# Editing a nanobody against a Leptospira PF14137 domain protein

The target was a PF14137 domain protein from Leptospira, possibly just one domain of it: MNIEKFKNDNLSKYLIQKLSEEKPDWFSEINFKKNQYEDSYFINLKFLSKGFQTFLLTTEGDELSVFMDFFHTHFYGDYDEMYQEAVHFIQDITEEKLITVSASVKDEKWFYSTCIEPIEIEKEINDIFLKKSHSKIIIQSFLNTFNRVIYGTRKK

The starting nanobody, numbered sequentially like the target, was: QVQLQESGGGLVAAGGSLRLSCAASGNISSFERMGWYRQAPGKERELVASIFSDGITYYADSVKGRFTISRDNAKNTVYLAMASLKPEDTAVYYCAAYERQPYRSGEPRVRSYAYWGQGTQVTVSS

All structures and binding changes described here were predicted by computation, and none was confirmed by measurement.

## Charged residues in CDR3 and CDR1

The first trial made the edit Arg100Lys in the binder's CDR3 loop, where the arginine had no lasting contact with the target. What Arg100Lys did to predicted binding was strengthen it. The lysine made no lasting contact either, so the contacts did not explain the gain. This design became the template, the best so far and the basis for the next trial.

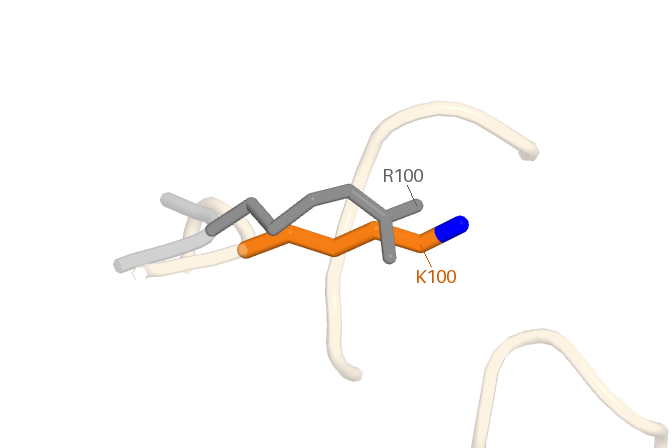
Arg100Lys, with the old side chain gray and the new one orange; target residues, blue in close-ups, are too distant to appear. In every panel, a dashed line is a polar contact in that particular model; some don't hold up in repeat predictions, and the text doesn't count them.

Arg111Glu reversed the charge of a CDR3 residue that formed a salt bridge with Glu85, on a target helix. What it produced was weaker predicted binding, and the template kept its arginine. The glutamate found no stable partner, and probably suffered from bringing negative charge toward an already acidic surface.

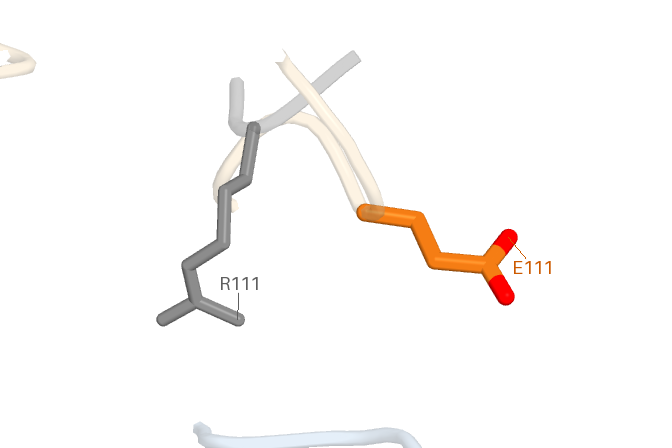
Arg111Glu, with the old binder overlaid on the new pose and no target residue near enough to draw.

Glu32His changed a CDR1 residue that had no consistent hold on the target. With Glu32His, the binder was expected to bind more tightly, and the edit joined the template. The histidine hydrogen-bonded to target Glu85 and rested against it. Binder Phe52 also settled against Glu85, while Arg111 lost its salt bridge there. Replacing an acid with a hydrogen-bond donor likely suited this acidic patch.

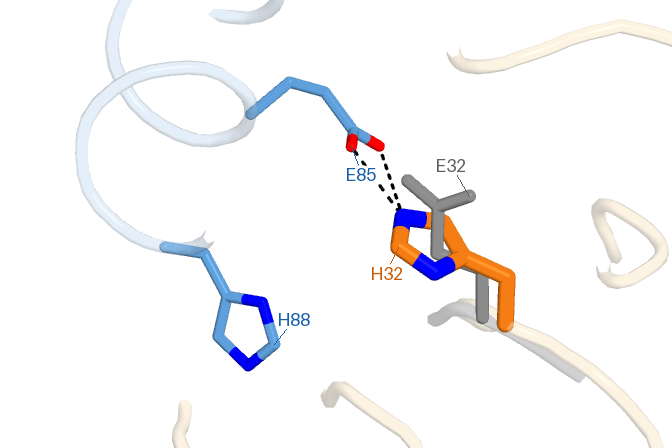
Glu32His beside target Glu85 and His88.

## CDR3 at the hydrophobic patch

Tyr103Arg replaced a CDR3 tyrosine that lay against target Phe71, Phe89, Leu98 and Cys115 and made a backbone hydrogen bond to Thr114. With this edit, the modelled binder appeared to bind less tightly, and the template stood. Arg103 kept the Thr114 bond and added a backbone bond with Cys115 and a salt bridge with target Glu120, but lost the tyrosine's packing. Elsewhere, binder Arg109 reached Phe89 and His32 stopped leaning on Glu85. The new polar links apparently could not repay the lost hydrophobic contact.

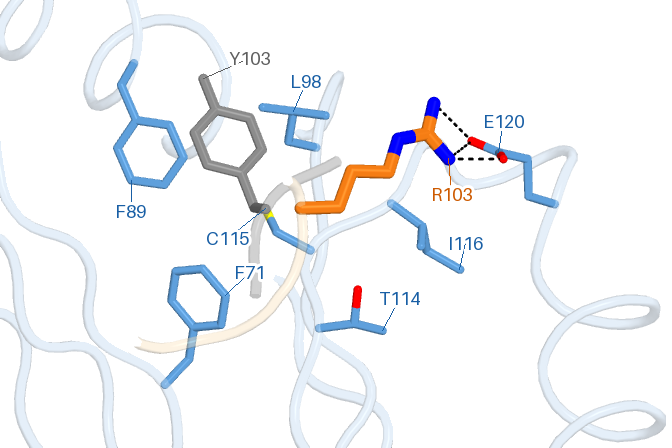
Tyr103Arg among target Phe71, Phe89, Leu98, Cys115 and Glu120.

Tyr103Met put a flexible, nonpolar side chain in place of the ring on that same patch. What it did to computed binding was leave it about as it was, so the template retained tyrosine. Methionine covered target Phe89, Leu98 and Cys115, though not Phe71, and made backbone bonds with Thr114 and Cys115. Binder Arg111 also regained its bridge to Glu85. This suggested that hydrophobic bulk mattered more than the aromatic ring itself.

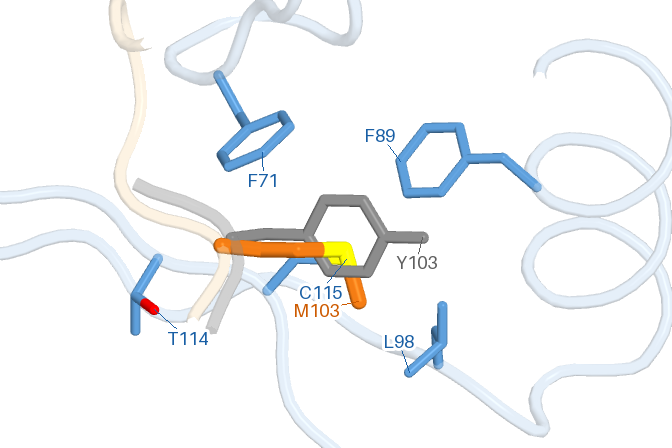
Tyr103Met with target Phe71, Phe89, Leu98, Thr114 and Cys115.

## CDR1 and the acidic helix

Arg33Tyr exchanged a CDR1 arginine that was salt-bridged to target Glu85. What the edit produced in the prediction was weaker binding, and it was dropped. Tyrosine hydrogen-bonded to target Gln84 and pressed against Gln84 and Glu85, but binder His32 and Phe52 both lost their contacts with Glu85. The positive charge seemed to anchor a small network around that acid.

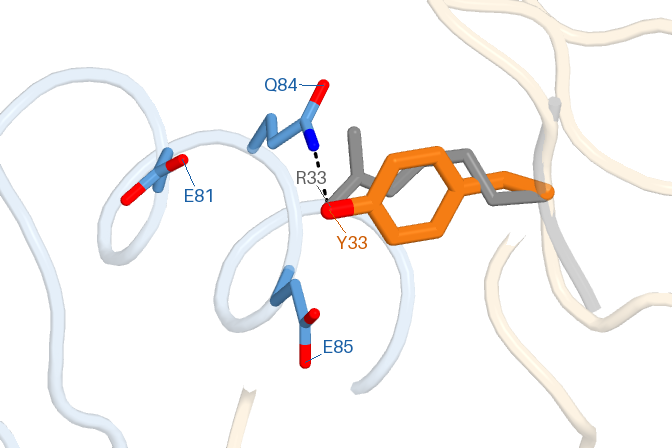
Arg33Tyr facing target Glu81, Gln84 and Glu85.

His32Asn replaced the binder histidine that both hydrogen-bonded to target Glu85 and lay against it. With His32Asn, the binder was expected to bind less tightly, so histidine stayed. Asparagine preserved the hydrogen bond without the packing, suggesting that the ring offered something beyond a donor and the removal of the original negative charge.

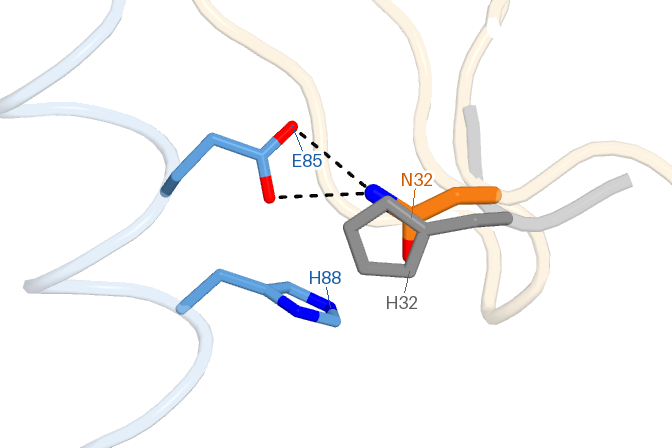
His32Asn near target Glu85 and His88.

## CDR3 along the target's strands

Ser105Asn altered a CDR3 serine that nestled against target Phe71 and Ser113 and hydrogen-bonded with His72 and the Ser113 backbone. With Ser105Asn, the modelled binder appeared to hold the target more tightly, and the edit entered the template. Asparagine made the same contacts as serine, leaving no clear local explanation. Farther away, binder Arg33 gained packing against target Glu85 and binder Leu47 against Glu81, while His32 lost its packing on Glu85.

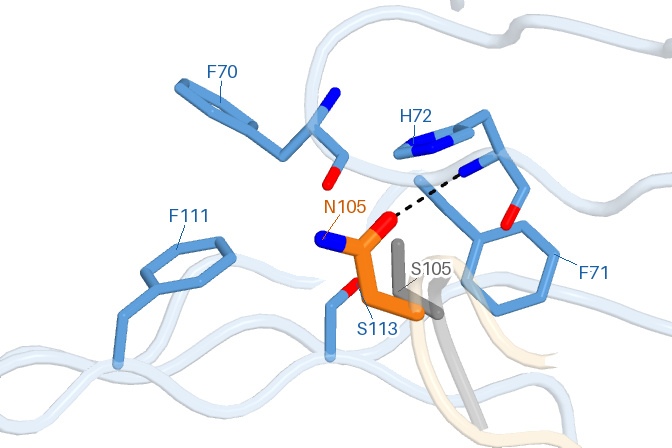
Ser105Asn with target Phe70, Phe71, His72, Phe111 and Ser113.

## CDR2 beside the helix

Ser50Leu replaced a CDR2 serine that hydrogen-bonded to target Gln84. Its predicted effect on binding was to weaken it, and the template was unchanged. Leucine only grazed Gln84. In the binder's framework, Leu47 came away from target Glu81, and Asp61 and Lys64 lost their salt bridges to target Lys18 and Glu22. A bulkier side chain with no hydroxyl may have both cost the bond and nudged this face away.

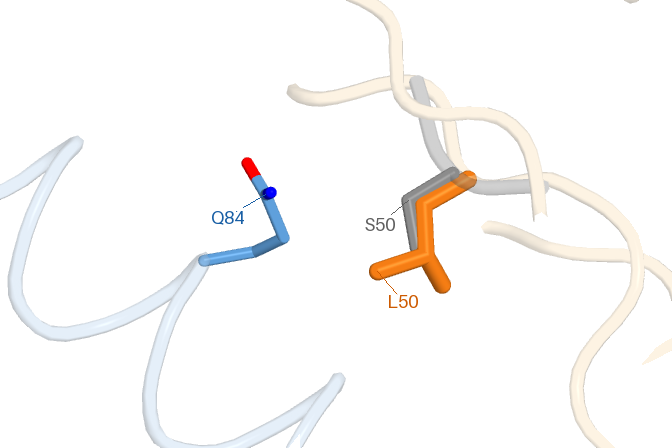
Ser50Leu next to target Gln84.

## The CDR3 backbone

Gly106Leu added a side chain to a CDR3 glycine whose backbone paired with that of target His72. What it produced was much weaker predicted binding, and it was discarded. The backbone bond vanished, and leucine merely brushed target Phe111. Neighbouring binder Asn105 lost its packing and its bond to the His72 backbone, although Arg111 gained contact with target Tyr76. The loop probably needed glycine's small size or flexibility to lie close to the strand.

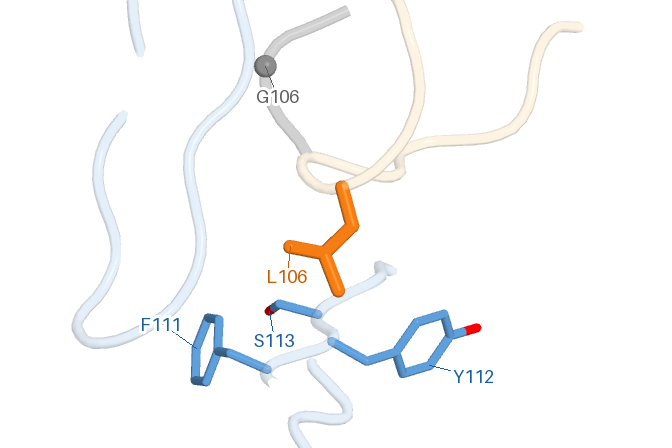
Gly106Leu near target Phe111, Tyr112 and Ser113, with the old binder overlaid on the new pose.

Gly106Ser+Arg109Trp changed that glycine together with binder Arg109, which paired with the backbone of target His74 and leaned on Phe75. With both edits, the binder was expected to bind far less tightly, and neither was kept. Those contacts all survived, serine added a hydrogen bond to His72, and tryptophan reached target Glu85. However, binder Arg33 shifted its packing from Glu85 to Gln84, and binder Tyr98 lost a hydrogen bond to Glu81. Crowding or the lost positive charge could have been responsible, but the two edits could not be separated.

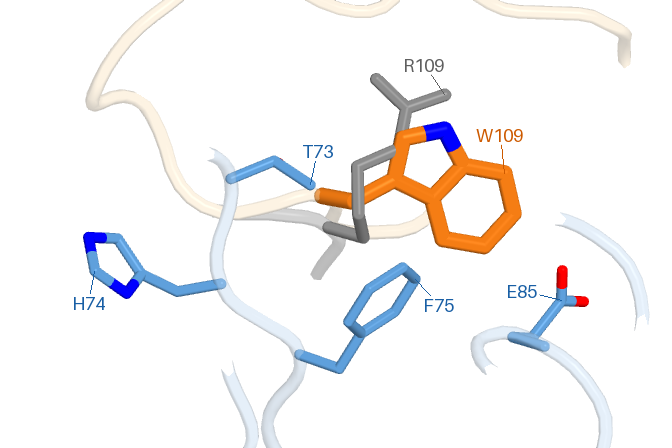
Arg109Trp with target Thr73, His74, Phe75 and Glu85.

## Tyrosines and arginines across CDR2 and CDR3

Tyr58Asp+Tyr103Lys put charges in place of two binder tyrosines, the first against target Gln84 and the second on the hydrophobic patch. With this pair, the modelled binder appeared to bind much less tightly, and the template stood. The nanobody adopted a different pose, with Asp58 just skimming target Lys46 and Thr54, and Lys103 lying on target Tyr76. Losing both rings at once plausibly left the original pose without enough support.

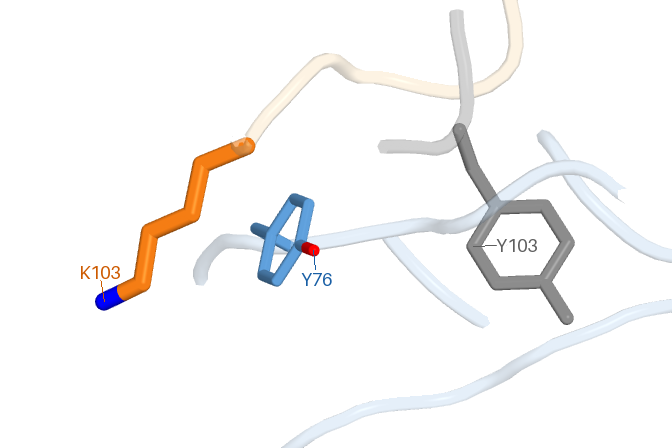
Tyr103Lys and target Tyr76, with the old binder overlaid on the new pose.

Tyr103Val+Arg111Lys changed the tyrosine on the patch along with binder Arg111, which by then lay against target Glu81 in a salt bridge. What the pair did to computed binding was weaken it, so it was set aside. Valine touched target Phe71 and Cys115 and made backbone bonds with Thr114 and Cys115, but missed Phe89 and Leu98. Lys111 had no persistent partner, while binder Pro108 gained contact with target His74. Shorter reach at either edited position might have explained the loss.

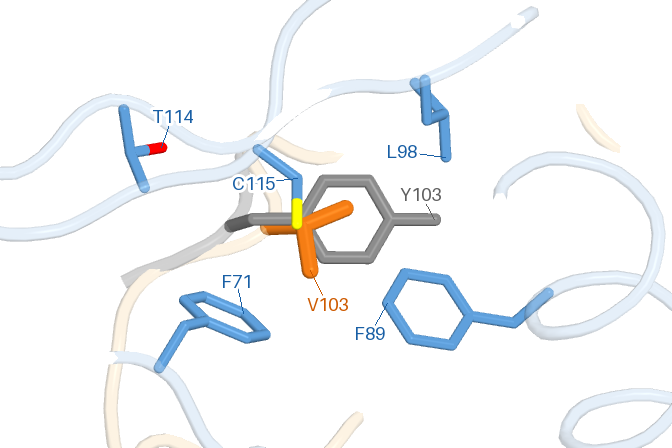
Tyr103Val among target Phe71, Phe89, Leu98, Thr114 and Cys115.

Arg104Ile+Tyr113Ala edited two CDR3 residues: Arg104 rested on target Tyr112, while the binder's Tyr113 had no regular target contact. What the pair produced was tighter predicted binding, and both edits passed into the template. Isoleucine only lightly touched target Phe71, His72 and Ser113, and alanine made no lasting contact. Binder Arg111 traded its Glu81 salt bridge for packing on target Tyr76. These contacts did not account for the gain, and neither edit could be credited alone.

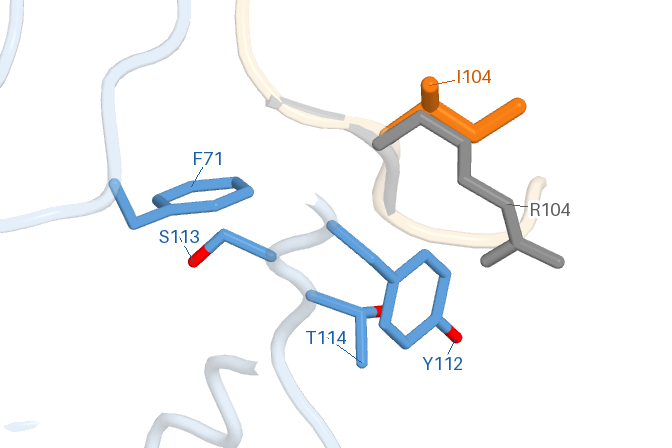
Arg104Ile beside target Phe71, Tyr112, Ser113 and Thr114.

## CDR3 from the strand to the patch

Gly106Ser+Arg109Asn revisited the binder residues that paired with the backbones of target His72 and His74, the arginine also touching Phe75. With these edits, the binder was expected to bind less tightly, and neither was carried forward. Those contacts persisted, serine added a bond to His72, and binder Arg111 left target Tyr76 for a salt bridge with Glu85. Every replacement of Gly106 had accompanied a predicted loss, consistent with a need for glycine, though serine was never tested apart from an Arg109 edit.

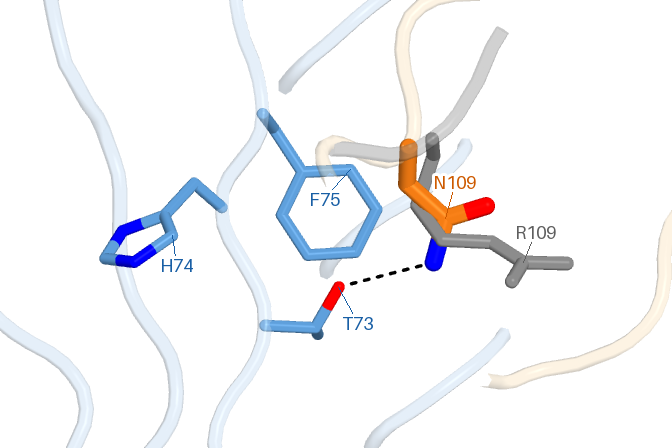
Arg109Asn along target Thr73, His74 and Phe75.

Tyr103Lys, this time alone, replaced the ring that covered target Phe71, Phe89, Leu98 and Cys115. With it, the binder appeared in the prediction to bind less tightly, and tyrosine remained. Lysine made backbone bonds with target Thr114 and Cys115 and a salt bridge with Glu120, but left the patch. Binder Ile104 and Arg109 picked up target Tyr112 and Phe89 respectively, while Arg33 lost a bridge to Glu81. A salt bridge again seemed a poor trade for nonpolar packing.

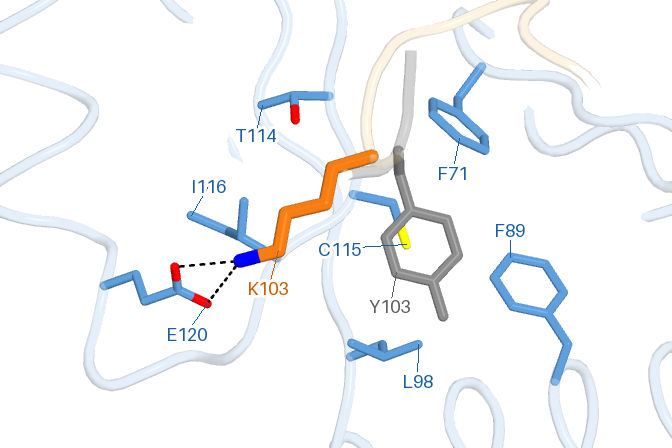
Tyr103Lys with target Phe71, Phe89, Leu98, Cys115 and Glu120.

Tyr103Arg was then tried on the updated template, where the tyrosine still covered the same patch. What it did to predicted binding was weaken it, leaving the template as it was. This time arginine lay against target Leu98 and Cys115 and made both backbone bonds, but missed Phe71 and Phe89. Binder Asp54 also lost its salt bridge with target Lys97. Partial coverage by a charged side chain was apparently not enough.

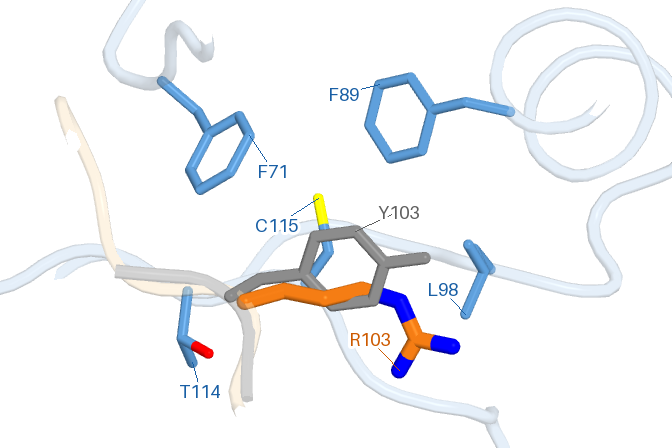
Tyr103Arg beside target Phe71, Phe89, Leu98, Thr114 and Cys115.

## The whole interface

The best design overall carried Glu32His+Arg100Lys+Arg104Ile+Ser105Asn+Tyr113Ala and was predicted to bind far more tightly than the starting nanobody.

Its sequence was: QVQLQESGGGLVAAGGSLRLSCAASGNISSFHRMGWYRQAPGKERELVASIFSDGITYYADSVKGRFTISRDNAKNTVYLAMASLKPEDTAVYYCAAYEKQPYINGEPRVRSAAYWGQGTQVTVSS

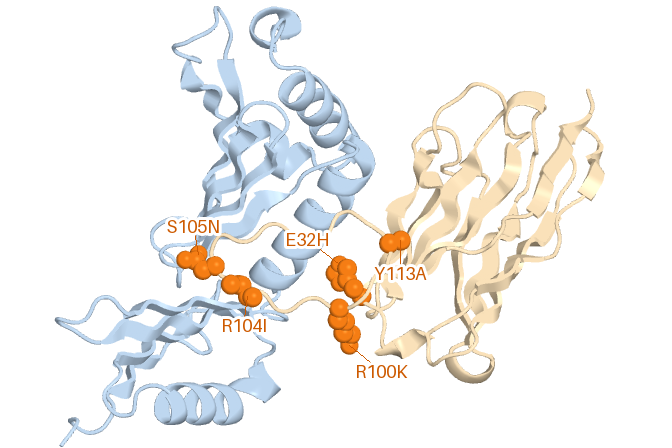
The final complex, with the target pale blue, the binder pale orange and the side chains that differ from the start as orange spheres.

Facing the target's acidic Glu81 and Glu85, the predictions favored positive charge and hydrogen-bond donors: histidine at binder position 32 and arginine at 33. Arginine also did better than glutamate at 111, although its partners shifted. Along the same helix, small, polar Ser50 was preferred to leucine opposite target Gln84, while binder Phe52, Ile56 and Tyr58 supplied packing around target His88.

On the patch formed by target Phe71, Phe89, Leu98 and Cys115, the predictions favored a large, uncharged side chain at binder position 103, with tyrosine and methionine about equal. Along the target's strands, they favored Asn105 and Gly106, with Arg109 continuing the backbone pairing. Lys100 and the Ile104 and Ala113 pair were also preferred, for reasons the contacts did not reveal.

The changes to avoid, by these predictions, were acids at binder positions 32 and 111, an aromatic ring in place of Arg33, a positive charge at 103, and added bulk at 50 or especially 106. An extra hydrogen bond or salt bridge did not guarantee better predicted binding, particularly when it came at the expense of hydrophobic packing.